Target, a DUF4304 domain-containing protein from Imperialibacter: MDEAIKEIVIPFLRAKDFKGSYPNFRRENGDQLNLLVFQFSMYAPRFVVEISNCPANGYTTSWGTSLKPSECRVHYMAERLRIGSIKAKTDYWYKFEQMSIFGSVFKKRATELLDNWNEAEEWWKQNPFRAN

Starting binder, a 90-residue minibinder: MDIDDLDAILEANPDGVLVSIETEDPERLERRLRRYARRLRDYDVYIQQIRRRTGRGRVNYVQLSIARRGVATLEDVNSVPYYVELRSLR

Computed backbone of the complex, before any changes:
Amino acid sequence: MDEAIKEIVIPFLRAKDFKGSYPNFRRENGDQLNLLVFQFSMYAPRFVVEISNCPANGYTTSWGTSLKPSECRVHYMAERLRIGSIKAKTDYWYKFEQMSIFGSVFKKRATELLDNWNEAEEWWKQNPFRAN
Amino acid sequence: MDIDDLDAILEANPDGVLVSIETEDPERLERRLRRYARRLRDYDVYIQQIRRRTGRGRVNYVQLSIARRGVATLEDVNSVPYYVELRSLR
């Protein structure tokens, strides 16, 4: 899966102005920082791509750590979307098998992620970070 | 969710682990997890309710970030690409 991510998804993210390094990416968008993470299951050959928003200037965790924008991660945020889950009406897993390390299924999963990209853009726009 | 599941997961990941648990009652699950966390003497633990959007609405999770003191930080655990997903049985 790493090869497909490097060949297909990371260049796509860079073209959309994302910075950072696998598995954590960020994009400044006005007063928001658009966050994205690749999150692999430890026990099954599947992953999700999860997104959130935080303030563009950074975020202070509930245990008192002040995070610079480069340190902000989806896993600190309470409101999230798994890319593909709006259309699927449930959690959306990008599944693969160990035999698929020969490339074709990995390229297919990366392409499916890109096909779901409009859902992510709409979510970031509609769900800015709010302190509540 | 069975407490033995969490013990086994932590034994397999003694330096730290990120766990995400789907639940219909996030407040009750959080209280159970805070009791569990008090027994973890060598770990920093963070518990957070998560709301994930789906096409049929929002689904509730509780995230449990566990880091062994002196070995890892909660920031380390929240940056990793791997996690454990569970579903609450009760």
């Amino acid at each position: 899966m790493d090869e497909a991510i490097k060949e297909i998804v990371i260049p796509f993210l860079r073209a959309k102005d994302f910075k950072g390094s696998y598995p954590n990416f960020r994009r400044e968008n006005g007063d928001q920082l658009n966050l994205l993470v690749f999150q692999f299951s430890m026990y099954a050959p599947r992953f999700v791509v999860e997104i959130s928003n935080c303030p563009a200037n950074g975020y202070t965790t509930s245990w008192g750590t002040s995070l610079k924008p480069s340190e902000c991660r989806v896993h600190y945020m309470a409101e999230r979307l798994r890319i593909g889950s709006i259309k699927a009406k449930t959690d959306y897993w990008y599944k693969f098998e160990q035999m698929s390390i020969f490339g074709s299924v990995f390229k297919k999963r990366a392409t499916e992620l890109l096909d779901n990209w409009n859902e992510a853009e709409e979510w970031w726009k509609q769900n800015p970070f709010r302190a509540n | 969710m069975d407490i033995d599941d969490l013990d086994a997961i932590l034994e397999a990941n003694p330096d730290g682990v990120l766990v995400s648990i789907e639940t219909e009652d996030p407040e009750r699950l959080e209280r159970r997890l805070r009791r569990y966390a008090r027994r973890l003497r060598d770990y920093d633990v963070y518990i957070q309710q998560i709301r994930r959007r789906t096409g049929r609405g929002r689904v509730n999770y509780v995230q449990l970030s566990i880091a062994r003191r002196g070995v890892a930080t909660l920031e380390d655990v929240n940056s990793v690409p791997y996690y454990v997903e569970l579903r609450s049985l009760r």

The site covered several target strands, including the stretch from E79 to R82, along with a helix carrying H75 and Y76 and the neighbouring loops. The binder's second and fourth strands paired with the target backbone, while its third helix lay against target H75 and Y76. All structures and binding effects here were computed, and none was measured.

The first variant, Y61I, replaced a tyrosine on the binder's third strand that hydrogen-bonded to target D91. It seemed from the prediction to bind less strongly than the starting design, which remained the incumbent. The modelled complex was too uncertain to read contacts from, but isoleucine has no hydroxyl to offer an aspartate, which may explain the loss.

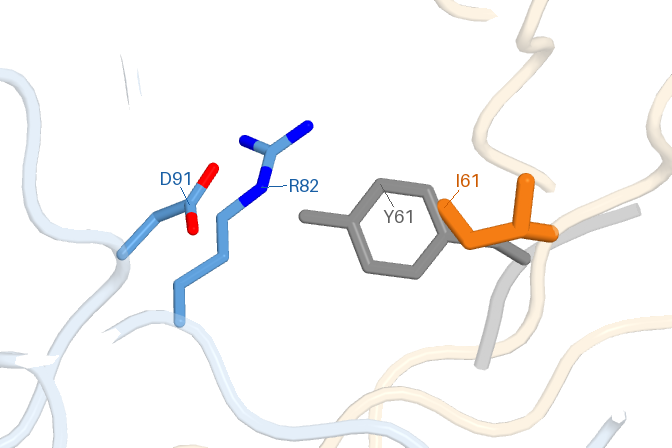
Y61I beside target R82 and D91, with the old side chain gray, the new one orange and target residues blue. Each close-up shows one of several predicted models, with close polar atoms joined by dashes; the text follows the consensus of the predictions, so the two can differ.

R52P changed a second-strand arginine that formed a salt bridge with target E50 and lay against target R82, close to the like charge of R80 as well. The predicted result was a setback, with no reliable placement of the binder. Proline removes the salt bridge and fits poorly in a strand, so it may also have disturbed the backbone pairing on either side.

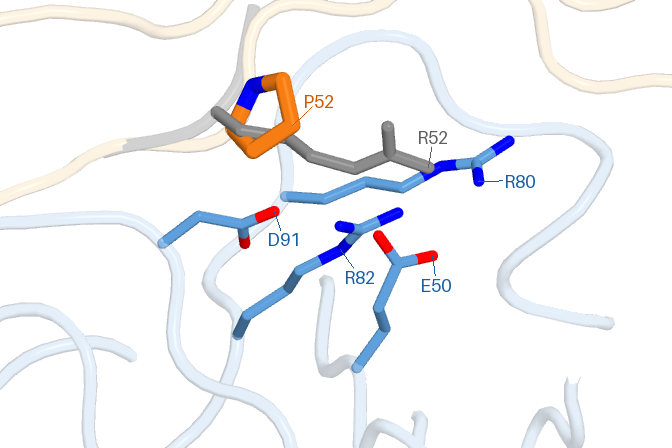
R52P with target E50, R80, R82 and D91.

V84F enlarged a fourth-strand valine that rested on target M42 and Y43. With it, binding was expected to be poorer. The phenylalanine touched the same residues, but binder Y83 lost contact with target W93, suggesting that the extra bulk displaced its neighbour.

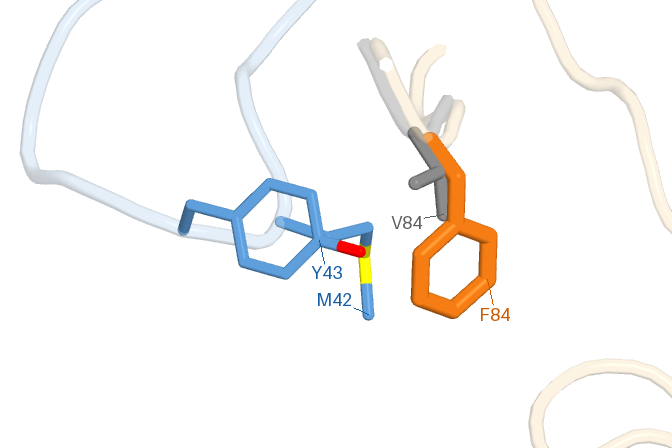
V84F with target M42 and Y43.

E85R reversed the charge of a fourth-strand glutamate that paired with target R82 and lay against W93, near the like-charged D91. Following this substitution, the target was predicted to be bound far worse than by the incumbent. No dependable arrangement emerged. Turning the attraction to target R82 into repulsion probably outweighed anything gained near D91.

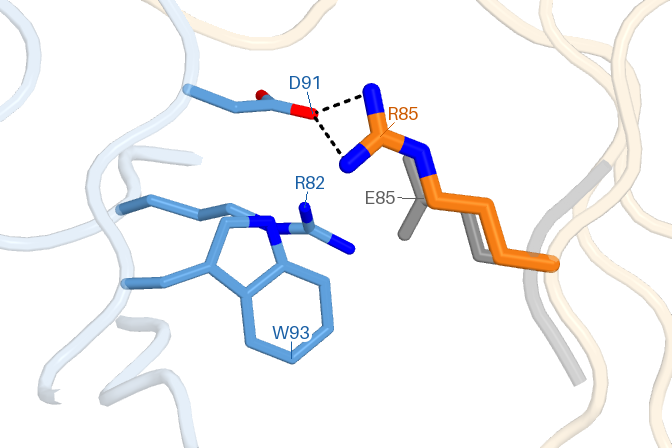
E85R with target R82, D91 and W93.

N13Y altered a binder loop residue that only grazed target M42 and Y43. This variant appeared in the model to bind less strongly than the incumbent. The tyrosine did settle against target M42, so the contacts do not explain the decline.

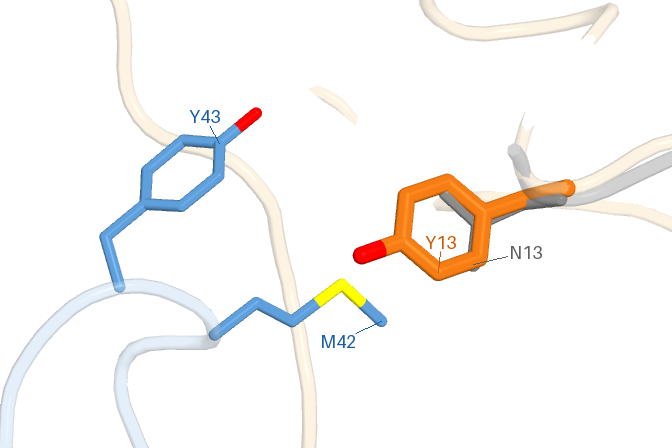
N13Y with target M42 and Y43.

I50L swapped the second-strand isoleucine resting on target R80 for its isomer. The computed verdict was a large setback, and the binder's position became uncertain. Beta-branched residues favor strands, so isoleucine may have supported the adjacent backbone pairing in a way leucine could not.

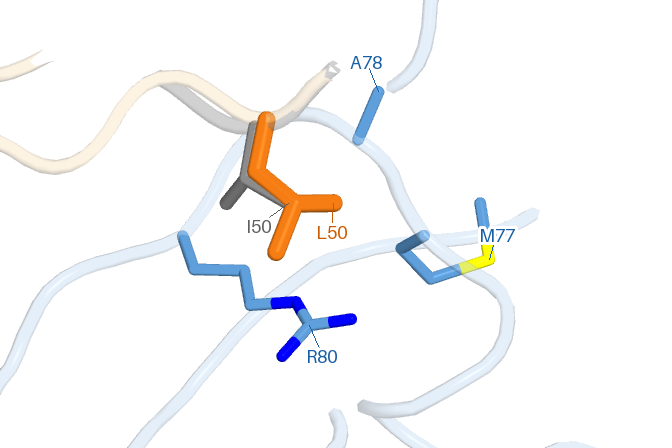
I50L with target M77, A78 and R80.

N78F replaced a third-helix asparagine that lay against target H75 and Y76 and had a backbone hydrogen bond with H75. Predicted binding was far better, and this variant became the incumbent. The phenylalanine contacted both target rings, with a backbone hydrogen bond now to target N24. Elsewhere, binder N13 gained contact with target M42, while binder R53 and S79 lost contacts with target L81 and N24, respectively. A broad nonpolar ring probably covered this aromatic patch better than a small amide.

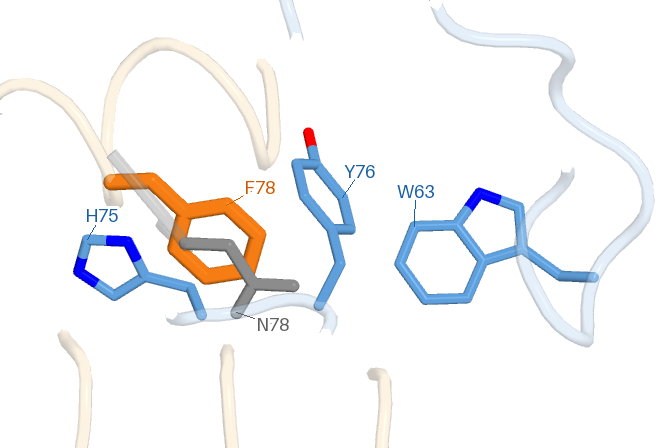
N78F with target W63, H75 and Y76.

R56E reversed the charge of a binder loop residue lying against target K89. Afterwards, the target was predicted to be bound about as well as before, so the N78F incumbent stayed. The glutamate also lay against the lysine but formed no salt bridge, suggesting that charge mattered little here.

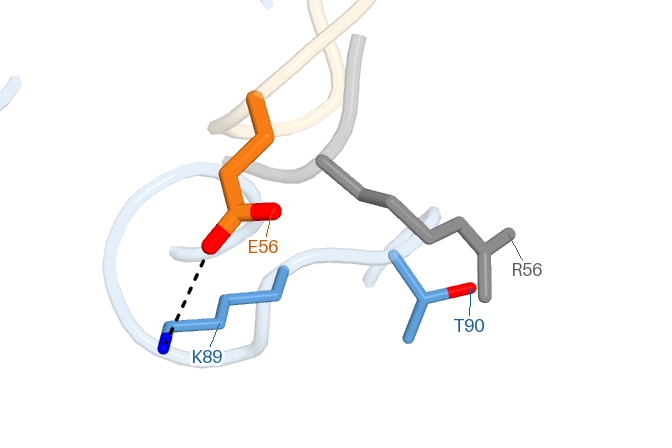
R56E with target K89 and T90.

S79N changed a third-helix serine that, in the incumbent, only brushed target P23 and N24. Its modelled binding seemed about as strong as the incumbent's, and it was not kept. The asparagine hydrogen-bonded to target N24 and R73, but such bonds may merely replace those made with water.

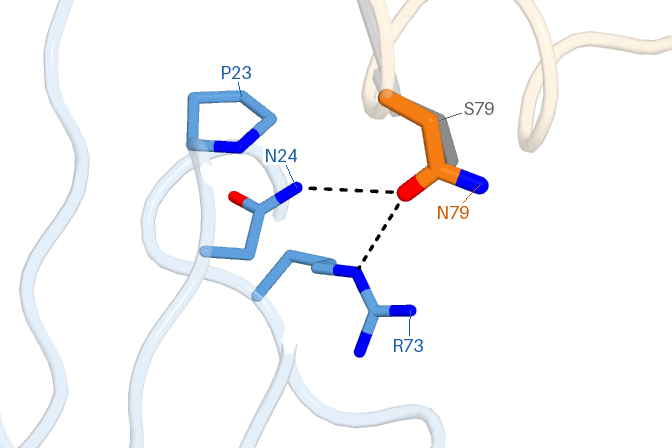
S79N with target P23, N24 and R73.

F78A removed the binder ring lying on target H75 and Y76. The prediction amounted to a large setback. Alanine still touched both residues, but the backbone hydrogen bond to target N24 disappeared, as did a salt bridge between binder E75 and target R73. Alongside the asparagine result, this suggested that the patch rewarded a large nonpolar surface.

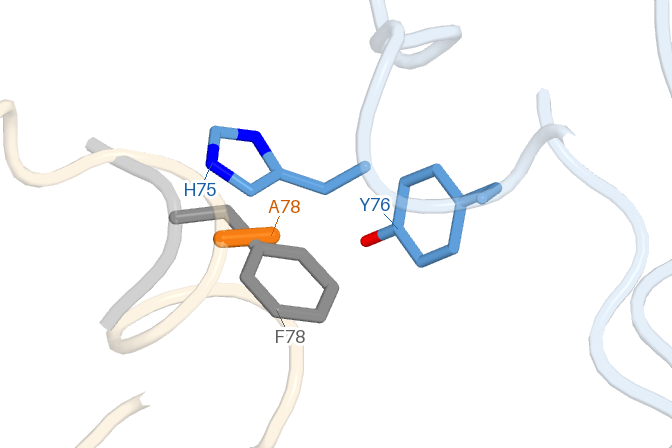
F78A with target H75 and Y76.

S79L put a hydrophobic side chain where the binder's serine skimmed target P23 and N24. Binding was expected to be comparable, and the incumbent stood. Leucine made only glancing contact with those residues and target R73, and the salt bridge from binder E75 to R73 was lost. With serine, asparagine and leucine faring alike, this position seemed peripheral.

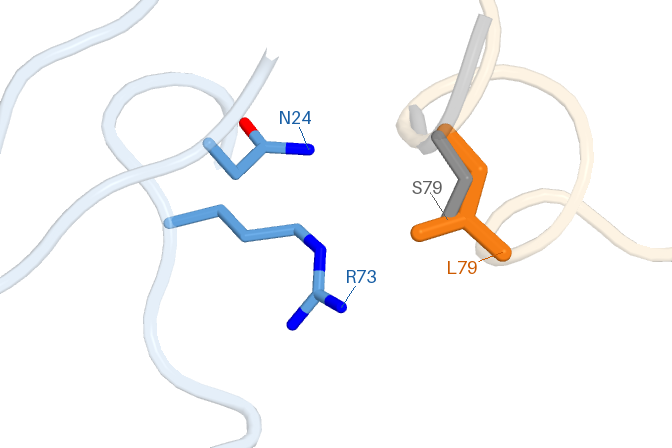
S79L with target N24 and R73.

R51F replaced a second-strand arginine that formed a salt bridge with target E79 and paired its backbone with target A78 and R80. The target was predicted to be held as well as by the incumbent, so the arginine stayed. Phenylalanine kept the backbone bonds and leaned on target A78. Binder E85 gained a hydrogen bond to target W93, while binder Q48 lost its bond to target Y76. The backbone pairing probably mattered more than the salt bridge.

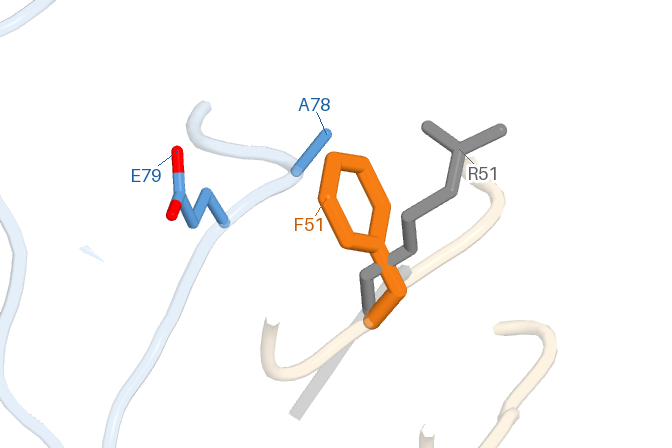
R51F with target A78 and E79.

Q48W enlarged a second-strand glutamine that hydrogen-bonded to the backbone of target Y76. In the model it seemed to bind about as strongly as the incumbent, and it was set aside. Tryptophan met target W63 and bonded to the backbone of target H75, but binder Y82 and Y83 lost contact with target M42 and S41, respectively. The gains and losses may have cancelled.

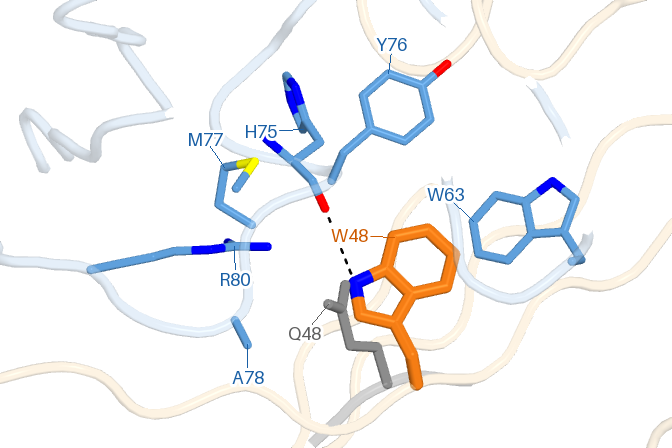
Q48W with target W63, H75, Y76, M77, A78 and R80.

Q63E added a charge to a third-strand glutamine that hydrogen-bonded to target R80 and the backbone of target H75. This was a predicted improvement, and the variant, carrying N78F too, became the incumbent. The glutamate gave up the H75 bond and formed a salt bridge with R80. Binder R53 regained target L81 but lost a backbone bond to target S85, and binder T54 reached target K89. Complementing the arginine's charge with almost no change in shape was the likely benefit.

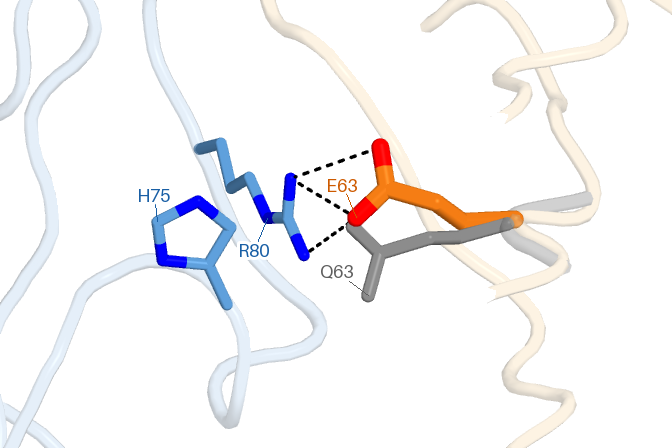
Q63E with target H75 and R80.

L74I changed a third-helix leucine that by then had no consistent contact with the target. Computed binding was comparable, and the leucine was retained. Isoleucine made no lasting contact either, which probably explains the indifference, although binder T54 slipped off target K89.

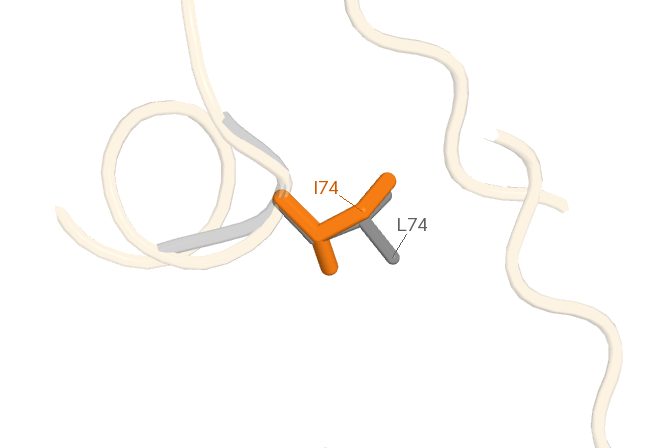
L74I, with no target residue near enough to be drawn.

R53Q replaced a second-strand arginine that lay on target L81 and I86 and paired its backbone with target R80. Following it, the target was expected to be bound as well as by the incumbent, which stayed. Glutamine preserved the pairing and the I86 contact, lost L81 and hydrogen-bonded to target W123. As at binder position 51, the backbone seemed more important than the charge.

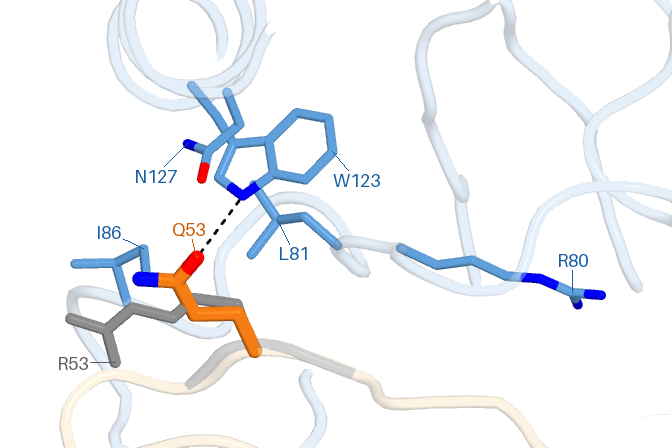
R53Q with target R80, L81, I86, W123 and N127.

F78A was then tried with Q63E in place, again removing the ring from target H75 and Y76. The variant appeared in the prediction to bind far less strongly than the incumbent. Alanine touched both residues but lost the backbone bond to target N24. New contacts from binder R53 to target W123 and from binder L74 to target W63 apparently could not make up for the ring.

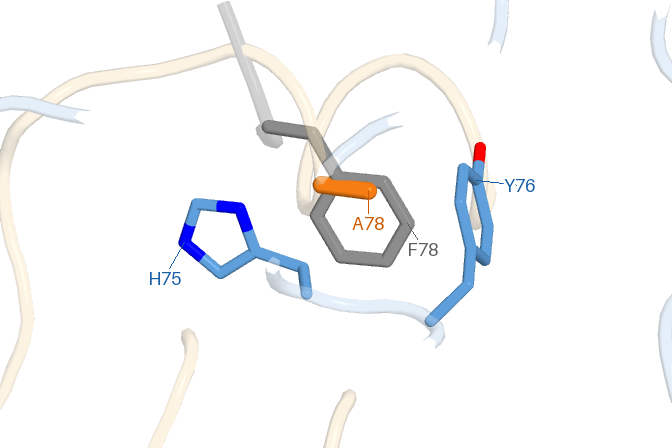
F78A with target H75 and Y76.

E85L removed the binder charge that paired with target R82, beside target W93 and D91. The predicted outcome was a setback, leaving the incumbent unchanged. Leucine kept the W93 contact but lost the salt bridge, and easing the like-charge crowding around target D91 did not compensate. A neutral residue cost less than the positive one had, consistent with target R82 needing an acidic partner.

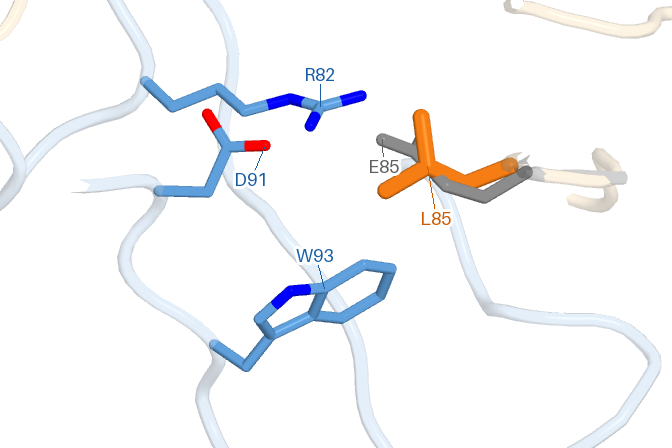
E85L with target R82, D91 and W93.

The best design carried N78F and Q63E. It had a confidently modelled interface and was predicted to bind far better than the start.

Final binder: MDIDDLDAILEANPDGVLVSIETEDPERLERRLRRYARRLRDYDVYIQQIRRRTGRGRVNYVELSIARRGVATLEDVFSVPYYVELRSLR

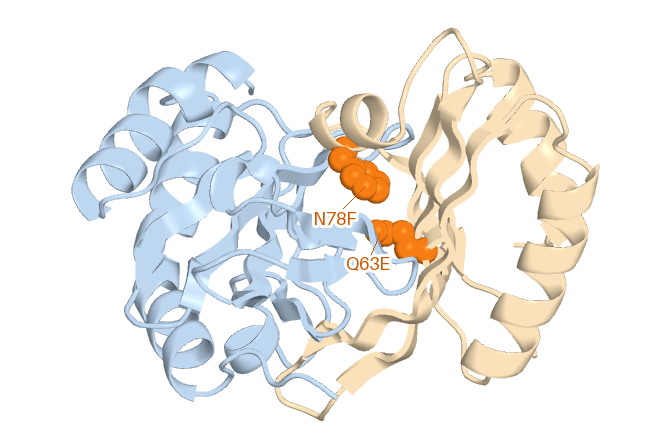
The whole final complex, with the target pale blue, the binder pale orange and the side chains that differ from the start as orange spheres.

For this target, the predictions favored a large aromatic residue at binder position 78, over target H75 and Y76, and glutamates at binder positions 63 and 85, facing target R80 and R82. These sat around a framework of backbone pairing, from binder 51 and 53 to target A78 and R80, and from binder 81 and 83 to target F40 and M42. The predictions also favored keeping the binder's beta-branched I50 and compact V84, with R52 facing target E50 and Y61 bonding to target D91.

Binder positions 48, 51, 53, 56, 74 and 79 tolerated the substitutions tried, without predicted gain. The changes to avoid, as modelled, were alanine at binder position 78, loss or reversal of the charge at 85, leucine at 50, proline at 52, isoleucine at 61, and bulky aromatics at 13 or 84 beside target M42 and Y43.